Designing an antibody Fv against a Yersinia fimbrial protein

The target is a fimbrial protein from Yersinia: MMIRGIKRYAGVSLLFLSMALPPEAGAATSDTATIEVTLINNQPTCSLGFNGSNAASLNYDLGVISDGRKTHAPFTVDITCQGNTPVKTALKAKNQNGSLVAGNDIMVLPIDGNAGSSGPLLWLENNGKSVMLTGNDTDAFCIQTGINNSCHLSPVTEVSTSDPRGQISATIRFDVVYPA

The starting Fv, with VH and VL each numbered sequentially, is: VH: EVKLHQSGAELVNPGASVKISCKAPGYEIHSYYMEWVKQRPGHGLEWIGEINTYSGRTNYNEKFKDKATFTADTSSNTAYMQLSSLTSDDSAVYYCAKLREYYWGQGTTVTVSS VL: DIELTQSPSSMYASLGERVTITCKASQDLGQTLNWFQQKPGKSPKTLIYHASNLWDGVPSRFSGSGSGQDYSLIISSLEFEDMGIYYCLQLVETPQTFGGGTKLELK

The two are predicted to dock like this:
Amino acid sequence: MMIRGIKRYAGVSLLFLSMALPPEAGAATSDTATIEVTLINNQPTCSLGFNGSNAASLNYDLGVISDGRKTHAPFTVDITCQGNTPVKTALKAKNQNGSLVAGNDIMVLPIDGNAGSSGPLLWLENNGKSVMLTGNDTDAFCIQTGINNSCHLSPVTEVSTSDPRGQISATIRFDVVYPA
Amino acid sequence: EVKLHQSGAELVNPGASVKISCKAPGYEIHSYYMEWVKQRPGHGLEWIGEINTYSGRTNYNEKFKDKATFTADTSSNTAYMQLSSLTSDDSAVYYCAKLREYYWGQGTTVTVSS
Amino acid sequence: DIELTQSPSSMYASLGERVTITCKASQDLGQTLNWFQQKPGKSPKTLIYHASNLWDGVPSRFSGSGSGQDYSLIISSLEFEDMGIYYCLQLVETPQTFGGGTKLELK
């Protein structure tokens, strides 16, 4: 399972009334952002999908992101296991292309493929809490026991006027964890 | 239940400043934002703004950007809101909150005498 | 800024009655809408998060529904302890905004 997000431009420049296509101008720049997410299942007794489908990836388009903090509509990672016996599952997530900051739950996003120093920021929330993006089993989240387990994840962006402008993308890999 | 502990009530003169503290438990590592909310009878609830306690970045409601200033001290897990140039309109109960973790402080009543 | 309009602003209801409170947003919230209750002199307490999810410890008589711009809080069978003021809250973007509140009183 793979989710792919593509970031777009957010922000305002001296050419703010122009809805310029990516990235060139300080024109009406928009930090349109998407999240590219990959699911890996090492235990083939369960099916994984996004938003109720069996897709191996999701391209989540965050649209135009403006200055400030914005919580975006959730997507789901769905875990359907064989049989009718409840299965205990969790998820772990790993940043693939950004920098992690203190706490290892926040990405500083690359702009036009180049590493940024302070923002824009992206993180994911499950049940109102940010998730760790380390890929470590000990940082797993969304622990559920059921026949059909579903984890709701809301992307959150934070953009300030001092952040670089351009095309932003994040790539995040999800794996299923089977806790004891 | 109350997970955030705010400083006590304040009775202050017009034109003064007040600084409200909000102490969080040392284990609230899942959300970096501390939110501030104003409540007055007849005016409902108003979001004043927030501080990202990791980055120090702030987002203010435009209505309050010249009224409130947020700071945080990560070593003591305490956030602060300073209200300046107080008028009678600033008399209210002020809450700190972690809205995404569903915690609220007990509230701090500020009364600006006439 | 996202405006939230609650209806009704106040109401009286009898024990056991089904109560519905609505919240209309000025734009699509993508279900990033919470409901909370506040009793006089007390801190707010969350009931529903993400439009329809029941918060831990909240009685099952509370439920939420809605999408887009239109959301509802439902109390299936009103109890005495449900008196108070109910608010919706959007967490979609800053500034975060609240509905005007719905005061619920028992007959």
């Amino acid at each position: 399972m793979m989710i792919r997000g593509i970031k777009r431009y957010a922000g305002v420049s001296l050419l703010f009334l122009s809805m310029a296509l990516p990235p060139e101008a300080g024109a009406a720049t928009s930090d349109t952002a998407t999240i590219e997410v990959t699911l890996i299942n090492n235990q083939p007794t369960c099916s994984l999908g996004f938003n109720g489908s069996n897709a191996a990836s999701l391209n989540y388009d965050l649209g135009v992101i403006s200055d400030g903090r914005k919580t975006h509509a959730p997507f789901t990672v769905d875990i359907t296991c064989q049989g009718n016996t409840p299965v205990k599952t969790a998820l772990k997530a790993k940043n693939q292309n950004g920098s992690l900051v203190a706490g290892n739950d926040i990405m500083v996003l690359p702009i036009d493929g180049n590493a940024g120093s302070s923002g824009p920021l992206l993180w994911l929330e499950n049940n109102g809490k940010s998730v760790m993006l380390t890929g470590n089993d000990t940082d797993a989240f969304c622990i559920q026991t059921g026949i059909n387990n579903s984890c709701h994840l809301s992307p959150v962006t934070e953009v300030s006027t001092s952040d670089p402008r351009g095309q932003i993308s994040a790539t995040i890999r999800f794996d299923v964890v089977y806790p004891a | 239940e109350v997970k955030l502990h705010q400083s006590g009530a304040e009775l202050v003169n017009p034109g003064a400043s007040v600084k409200i503290s909000c102490k969080a438990p040392g284990y609230e590592i899942h959300s970096y934002y501390m939110e501030w909310v104003k409540q007055r009878p007849g005016h409902g609830l108003e979001w004043i703004g927030e501080i990202n306690t990791y980055s120090g970045r702030t987002n203010y409601n435009e209505k309050f950007k010249d009224k409130a200033t947020f700071t945080a001290d990560t070593s003591s897990n305490t956030a602060y809101m300073q209200l300046s140039s107080l008028t009678s309109d600033d008399s209210a109960v002020y809450y700190c909150a972690k809205l995404r973790e569903y915690y609220w402080g007990q509230g701090t009543t500020v009364t600006v005498s006439s | 800024d996202i405006e939230l309009t609650q209806s009704p602003s106040s109401m009286y209801a009898s024990l056991g009655e089904r109560v519905t409170i609505t919240c209309k947003a000025s734009q699509d919230l993508g279900q990033t809408l919470n409901w909370f209750q506040q009793k006089p002199g007390k801190s707010p307490k969350t009931l529903i998060y993400h439009a329809s999810n029941l918060w831990d410890g909240v009685p099952s008589r509370f439920s939420g529904s809605g999408s887009g711009q239109d959301y509802s809080l439902i109390i299936s069978s009103l109890e005495f302890e449900d008196m108070g003021i109910y608010y919706c809250l959007q967490l979609v973007e800053t500034p975060q905004t609240f509905g005007g509140g719905t005061k619920l009183e028992l007959k």

All structures and outcomes here are model predictions, and none comes from an experiment.

How does VL E93V alter the interaction with the target? The predicted interaction is diminished. The edit trades a negative charge in CDR-L3 for a hydrophobic branch, but neither version docks reliably, so no contact explains the result. The starting design remains the parent.

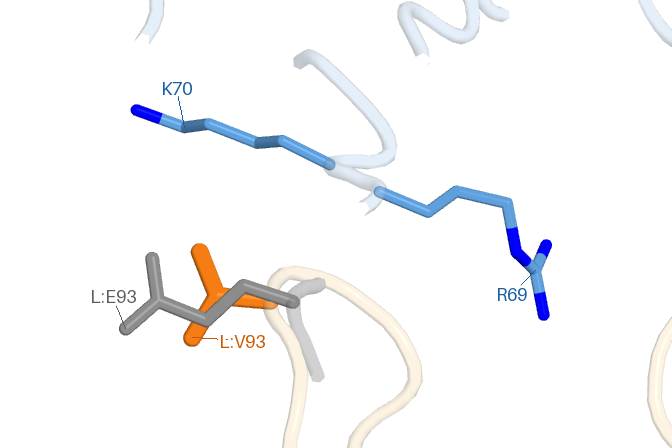
VL E93V near target Arg69 and Lys70, with the old side chain gray, the new one orange and the target blue, as in every close-up. These views use one predicted model apiece and draw its polar contacts as dashes; the text goes by what most predictions agree on, which may be fewer bonds.

Is VH R57Y a gain, a loss or neutral for binding? A predicted loss. An aromatic ring replaces a positive charge in CDR-H2, and the Fv still has no dependable position on the target.

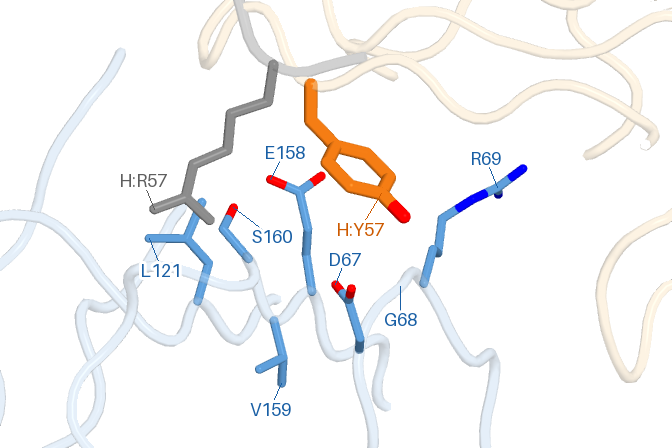
VH R57Y with target Arg69, Leu121, Glu158 and Ser160.

Does VH R57N/VL V92Y leave binding intact? No, the pair is predicted to impair it. A short amide in CDR-H2 and a large ring in CDR-L3 leave the docking uncertain, and their effects cannot be separated.

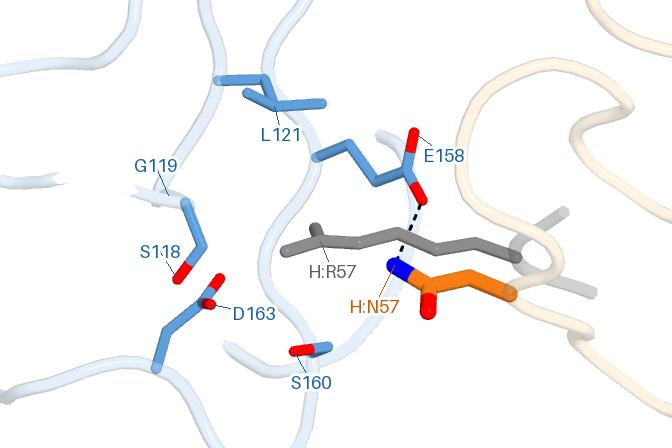
VH R57N with target Ser118, Glu158 and Asp163.

Is VH R57W tolerated without loss of affinity? No, predicted affinity drops, and the binding mode stays unresolved. Every replacement of VH Arg57 so far removes its charge, a possible common cause.

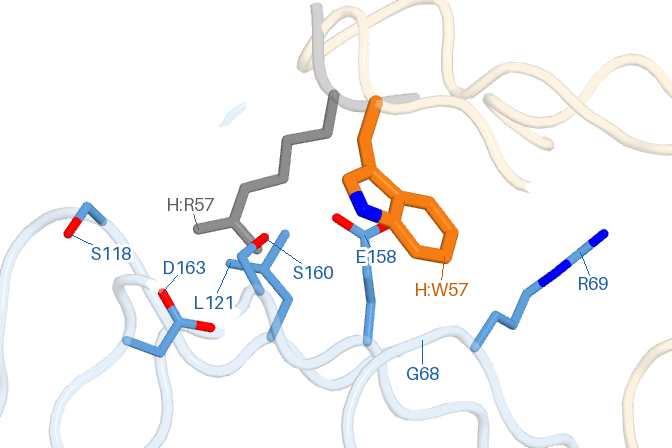
VH R57W with target Leu121, Glu158 and Asp163.

Is VL G30Y predicted to bind less well than the parent? No, far better binding is predicted. The Fv now settles into a defined position, with the new CDR-L1 tyrosine lying against target His72, Ala73 and Pro74. Glycine has no side chain to offer, whereas a broad ring suits histidine and proline surfaces and probably anchors the complex. This design becomes the parent.

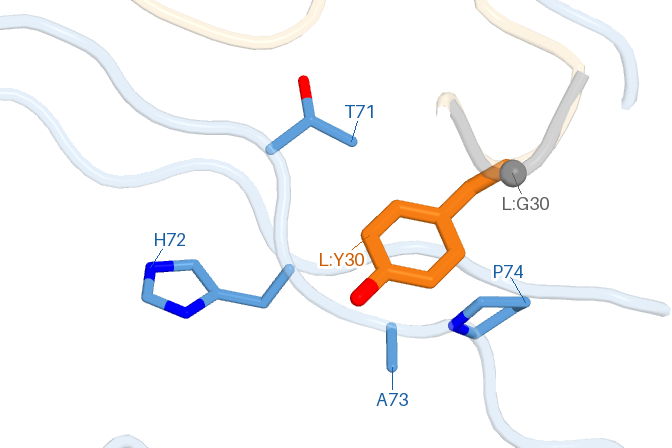
VL G30Y, with the two designs superimposed, beside target Thr71, His72, Ala73 and Pro74.

What does VH R57L/VL Y30A do to the interaction? It greatly diminishes it in the model, and the defined docking disappears. In the parent, VH Arg57 forms salt bridges with target Glu158 and Asp163, hydrogen bonds to the backbone of Ser118 and Glu158, and rests against Ser160. Leucine can supply none of those polar bonds, while alanine removes the VL ring that covers target His72 to Pro74. Either edit could be responsible.

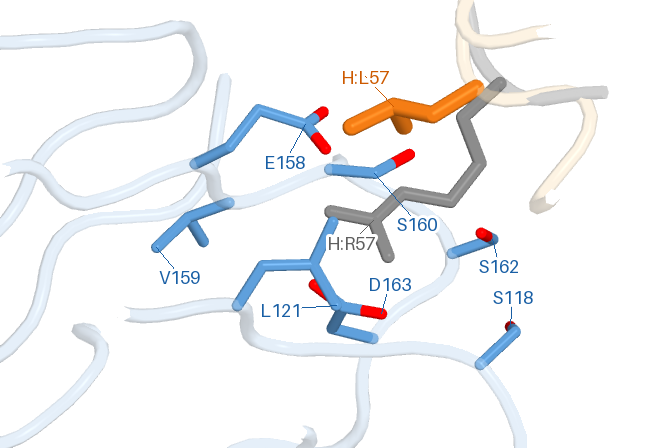
VH R57L, superimposed on the parent, with target Ser118, Glu158, Ser160 and Asp163.

Does VH Y33H/VL V92L count as a gain, a loss or neutral? The prediction is a loss. VH Tyr33, in CDR-H1, touches target Arg69, Trp123 and Glu158; histidine keeps only Glu158, to which it hydrogen bonds. VL Leu92 preserves the backbone hydrogen bonds to target Thr71 and adds packing there. Elsewhere, VH Glu50 comes close to the like-charged target Glu158, and VL Tyr30 slips off target His72. These shifts may be costly, but neither edit can be singled out.

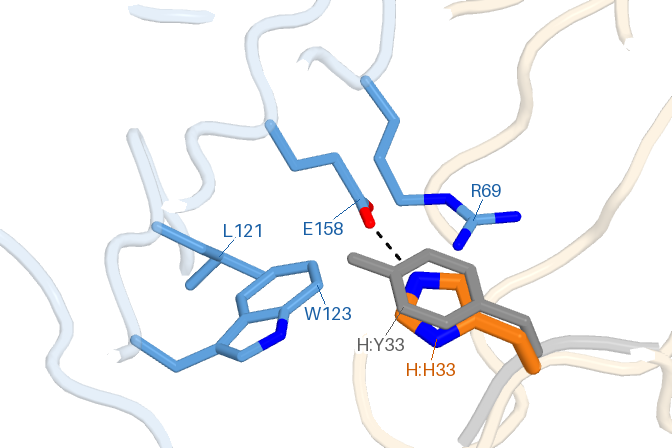
VH Y33H with target Arg69, Leu121, Trp123 and Glu158.

Does VH Y54I leave binding intact? Yes, predicted binding is essentially untouched. The CDR-H2 tyrosine leans on target Val101, while isoleucine finds no lasting partner, which suggests that this contact contributes little. The edit is not carried forward.

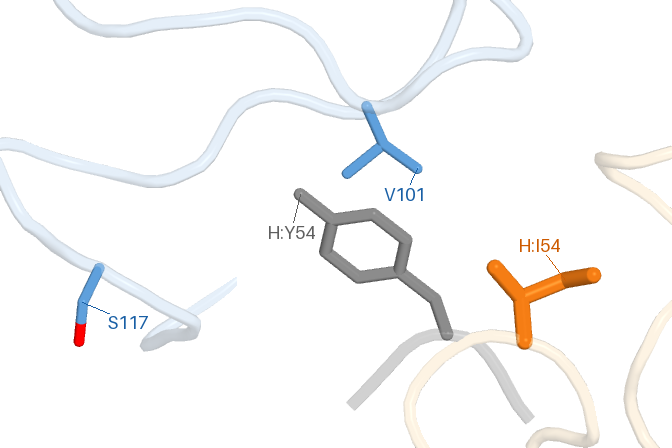
VH Y54I with target Val101 and Ser117.

Is VL H50N tolerated without loss of affinity? No, computed affinity falls. The CDR-L2 histidine sits against target Asn127 and Gly128, which the smaller asparagine only grazes. VH Tyr102 also loses its hydrogen bond to the Gly128 backbone, VL Tyr49 leaves target Lys129, and VH Tyr54 leaves target Val101. New packing of VH Arg57 on target Leu121 does not compensate. The histidine ring seems to help seat this target loop.

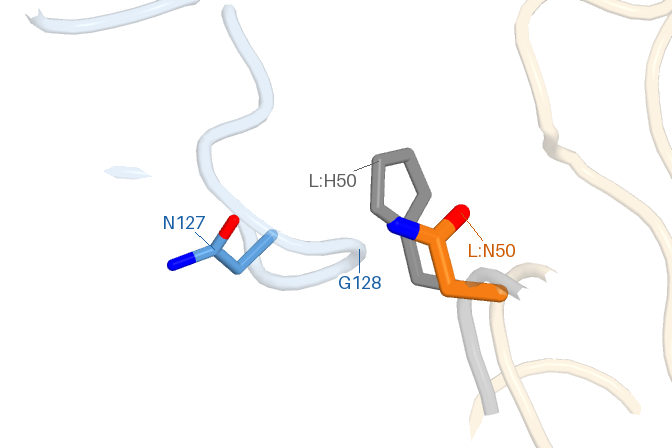
VL H50N with target Asn127 and Gly128.

Is VH R57A/VL V92F expected to bind less well than the parent? Yes, much weaker binding is expected, with no reliable docking. Alanine cannot reach the target's acidic Glu158 and Asp163, and phenylalanine adds bulk where the VL backbone bonds to target Thr71. Lost charge pairing and crowding are both plausible causes.

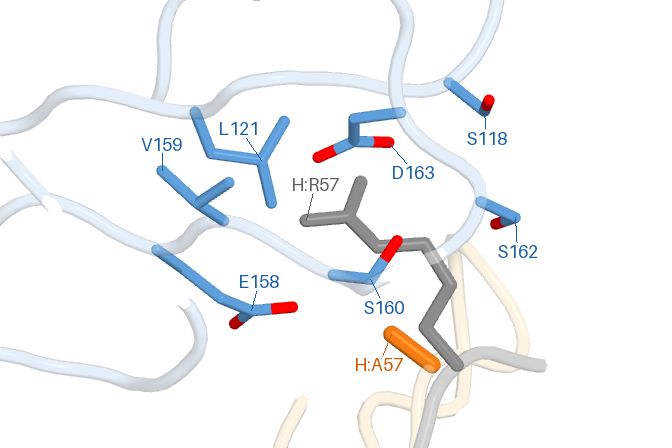
VH R57A with target Ser118, Glu158, Ser160 and Asp163.

How does VH H30L/VL V92E change the interaction? The modelled interaction is greatly diminished, and the Fv again loses its defined position. VH His30, in CDR-H1, touches target Met132 in the parent. Leucine changes that surface, while glutamate puts a charge beside the backbone pairing with target Thr71. The contacts do not reveal which matters more.

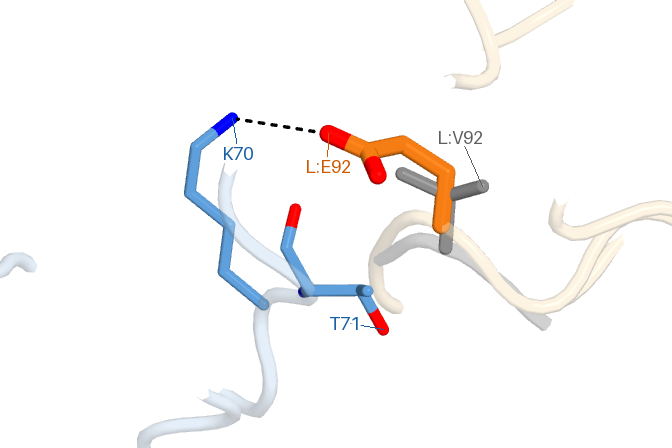
VL V92E with target Lys70 and Thr71.

Is VL N53D a gain, a loss or neutral? A loss, by prediction. This CDR-L2 asparagine hydrogen bonds to both the side chain and backbone of target Asn127, whereas aspartate holds no stable contact. Aspartate has nearly the same shape but cannot donate a hydrogen bond from its side chain, which is the likely problem. The contacts of VH Tyr102, VL Tyr49 and VH Tyr54 with target Gly128, Lys129 and Val101, respectively, also go.

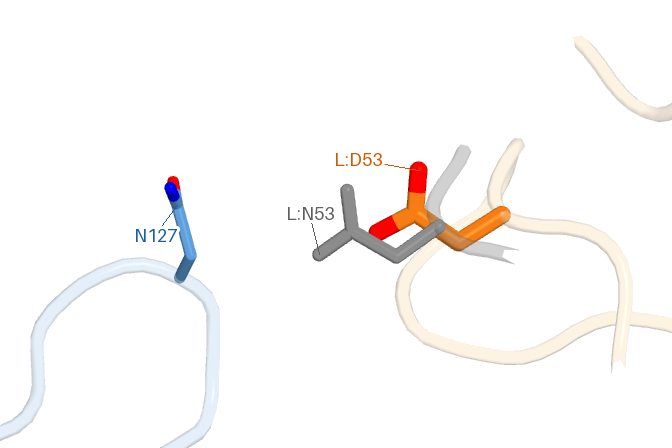
VL N53D with target Asn127.

Does VH Y33L leave binding intact? No, it impairs predicted binding. Leucine still packs against target Arg69 and Trp123 but no longer meets Glu158. Histidine, tried earlier alongside another edit, does the reverse. Tyrosine may suit this mixed pocket because it combines a broad ring with a polar tip.

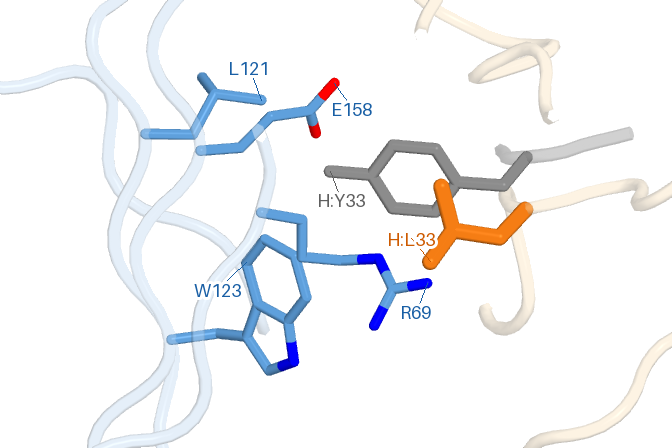
VH Y33L with target Arg69, Leu121, Trp123 and Glu158.

Can the Fv take VL Y49H without losing affinity? No, it is predicted to lose affinity. This framework tyrosine lies along target Lys129, and the shorter histidine does not hold that contact. VL His50 also leaves target Asn127, VH Tyr102 loses its bond to target Gly128, and VH Tyr32 leaves target Val101. All three edits facing this target loop break that Gly128 bond, suggesting that the contacts here support one another.

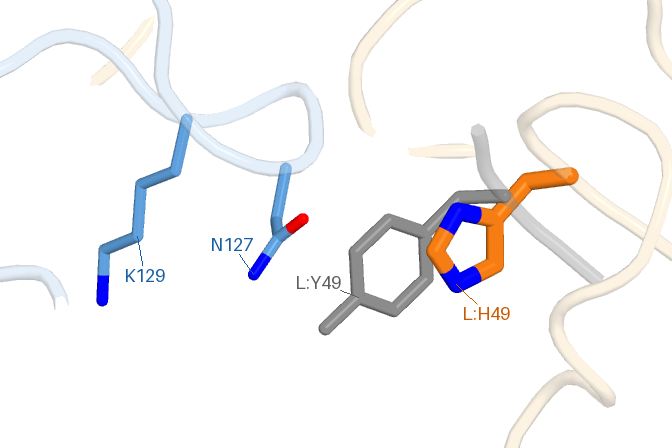
VL Y49H with target Asn127 and Lys129.

Is weaker binding predicted for VL V92A than for the parent? No, better binding is predicted. Alanine keeps the hydrogen bonds to target Thr71, which use the binder's backbone and need no large side chain. VH Tyr33 loses its packing on target Arg69 and Trp123, and VH Tyr54 leaves target Val101, so the contacts do not explain the improvement. Less bulk may let the backbones pair more comfortably, although the larger residues tried here all came with other edits. This design becomes the parent.

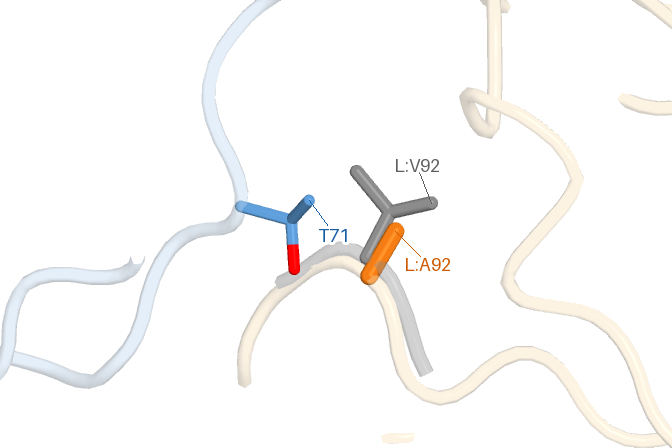
VL V92A with target Thr71.

How does VH N52L/Y54I alter the interaction? The predicted interaction is enhanced. Neither CDR-H2 residue has a persistent target contact in the parent. Now Leu52 brushes target Leu121 and Ile54 packs against target Ala102, both nonpolar matches. VH Tyr33 regains target Arg69 and Trp123, and VH Asn59 meets target Glu158. Y54I alone was neutral in the earlier parent, but N52L is never tried alone, so the credit belongs to the pair, and both are kept.

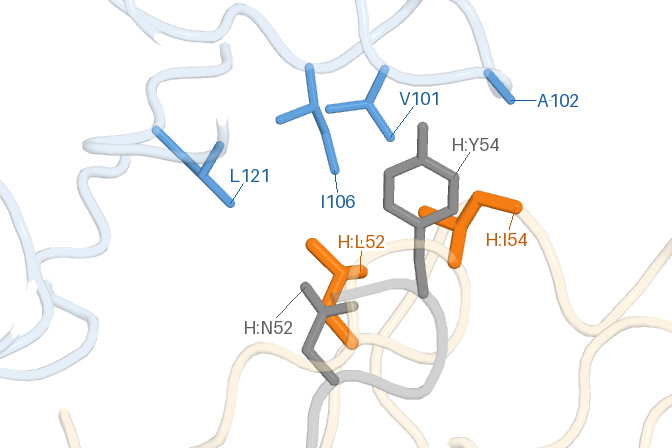
VH N52L/Y54I with target Val101, Ala102, Ile106 and Leu121.

The best design overall carries VL G30Y/V92A and VH N52L/Y54I. It is predicted to bind far better than the start, through a confidently modelled interface.

Its sequence is: VH: EVKLHQSGAELVNPGASVKISCKAPGYEIHSYYMEWVKQRPGHGLEWIGEILTISGRTNYNEKFKDKATFTADTSSNTAYMQLSSLTSDDSAVYYCAKLREYYWGQGTTVTVSS VL: DIELTQSPSSMYASLGERVTITCKASQDLYQTLNWFQQKPGKSPKTLIYHASNLWDGVPSRFSGSGSGQDYSLIISSLEFEDMGIYYCLQLAETPQTFGGGTKLELK

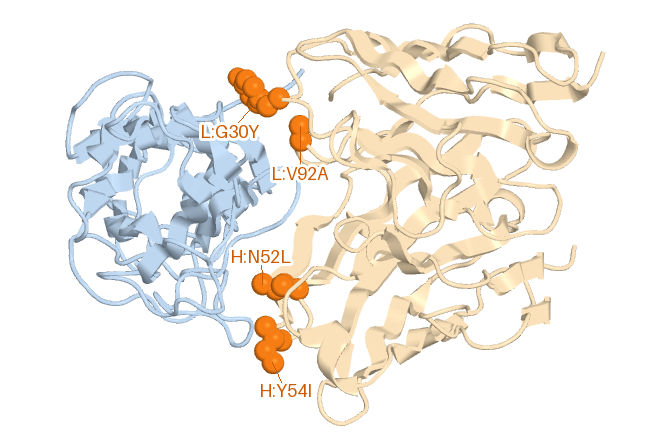
The whole final complex, with the target pale blue, the binder pale orange and the side chains that differ from the start as orange spheres.

What, then, does this target want from a binder? Above all, the predictions favor a tyrosine ring at VL 30, covering target Thr71 to Pro74. Beside it, CDR-L3 bonds to target Arg69 and Thr71 largely through the backbone of VL Leu91, Ala92 and Thr94, with a small side chain preferred at VL 92. VL Glu93 rests on target Lys70, while VL Gln96 and VH Glu50 give target Arg69 a hydrogen bond and a salt bridge.

The target's acidic residues are met by arginines: VH Arg57 pairs with Glu158 and Asp163, and VH Arg100 with Glu125, though it also lies near the like-charged Arg69. Tyrosine is favored at VH 33, spanning target Arg69, Trp123 and Glu158, as are aliphatic residues together at VH 52 and 54, facing target Leu121 and Ala102. The target loop from Asn127 to Lys129 is best served by rings at VL 49 and 50, an amide at VL 53 and the hydrogen bond from VH Tyr102.

The predictions argue against removing the charge at VH 57, shrinking the rings at VH 33 or VL 30, 49 and 50, and placing an acid at VL 53. Bulky or charged residues at VL 92 also look unpromising, though that evidence comes only from combined edits.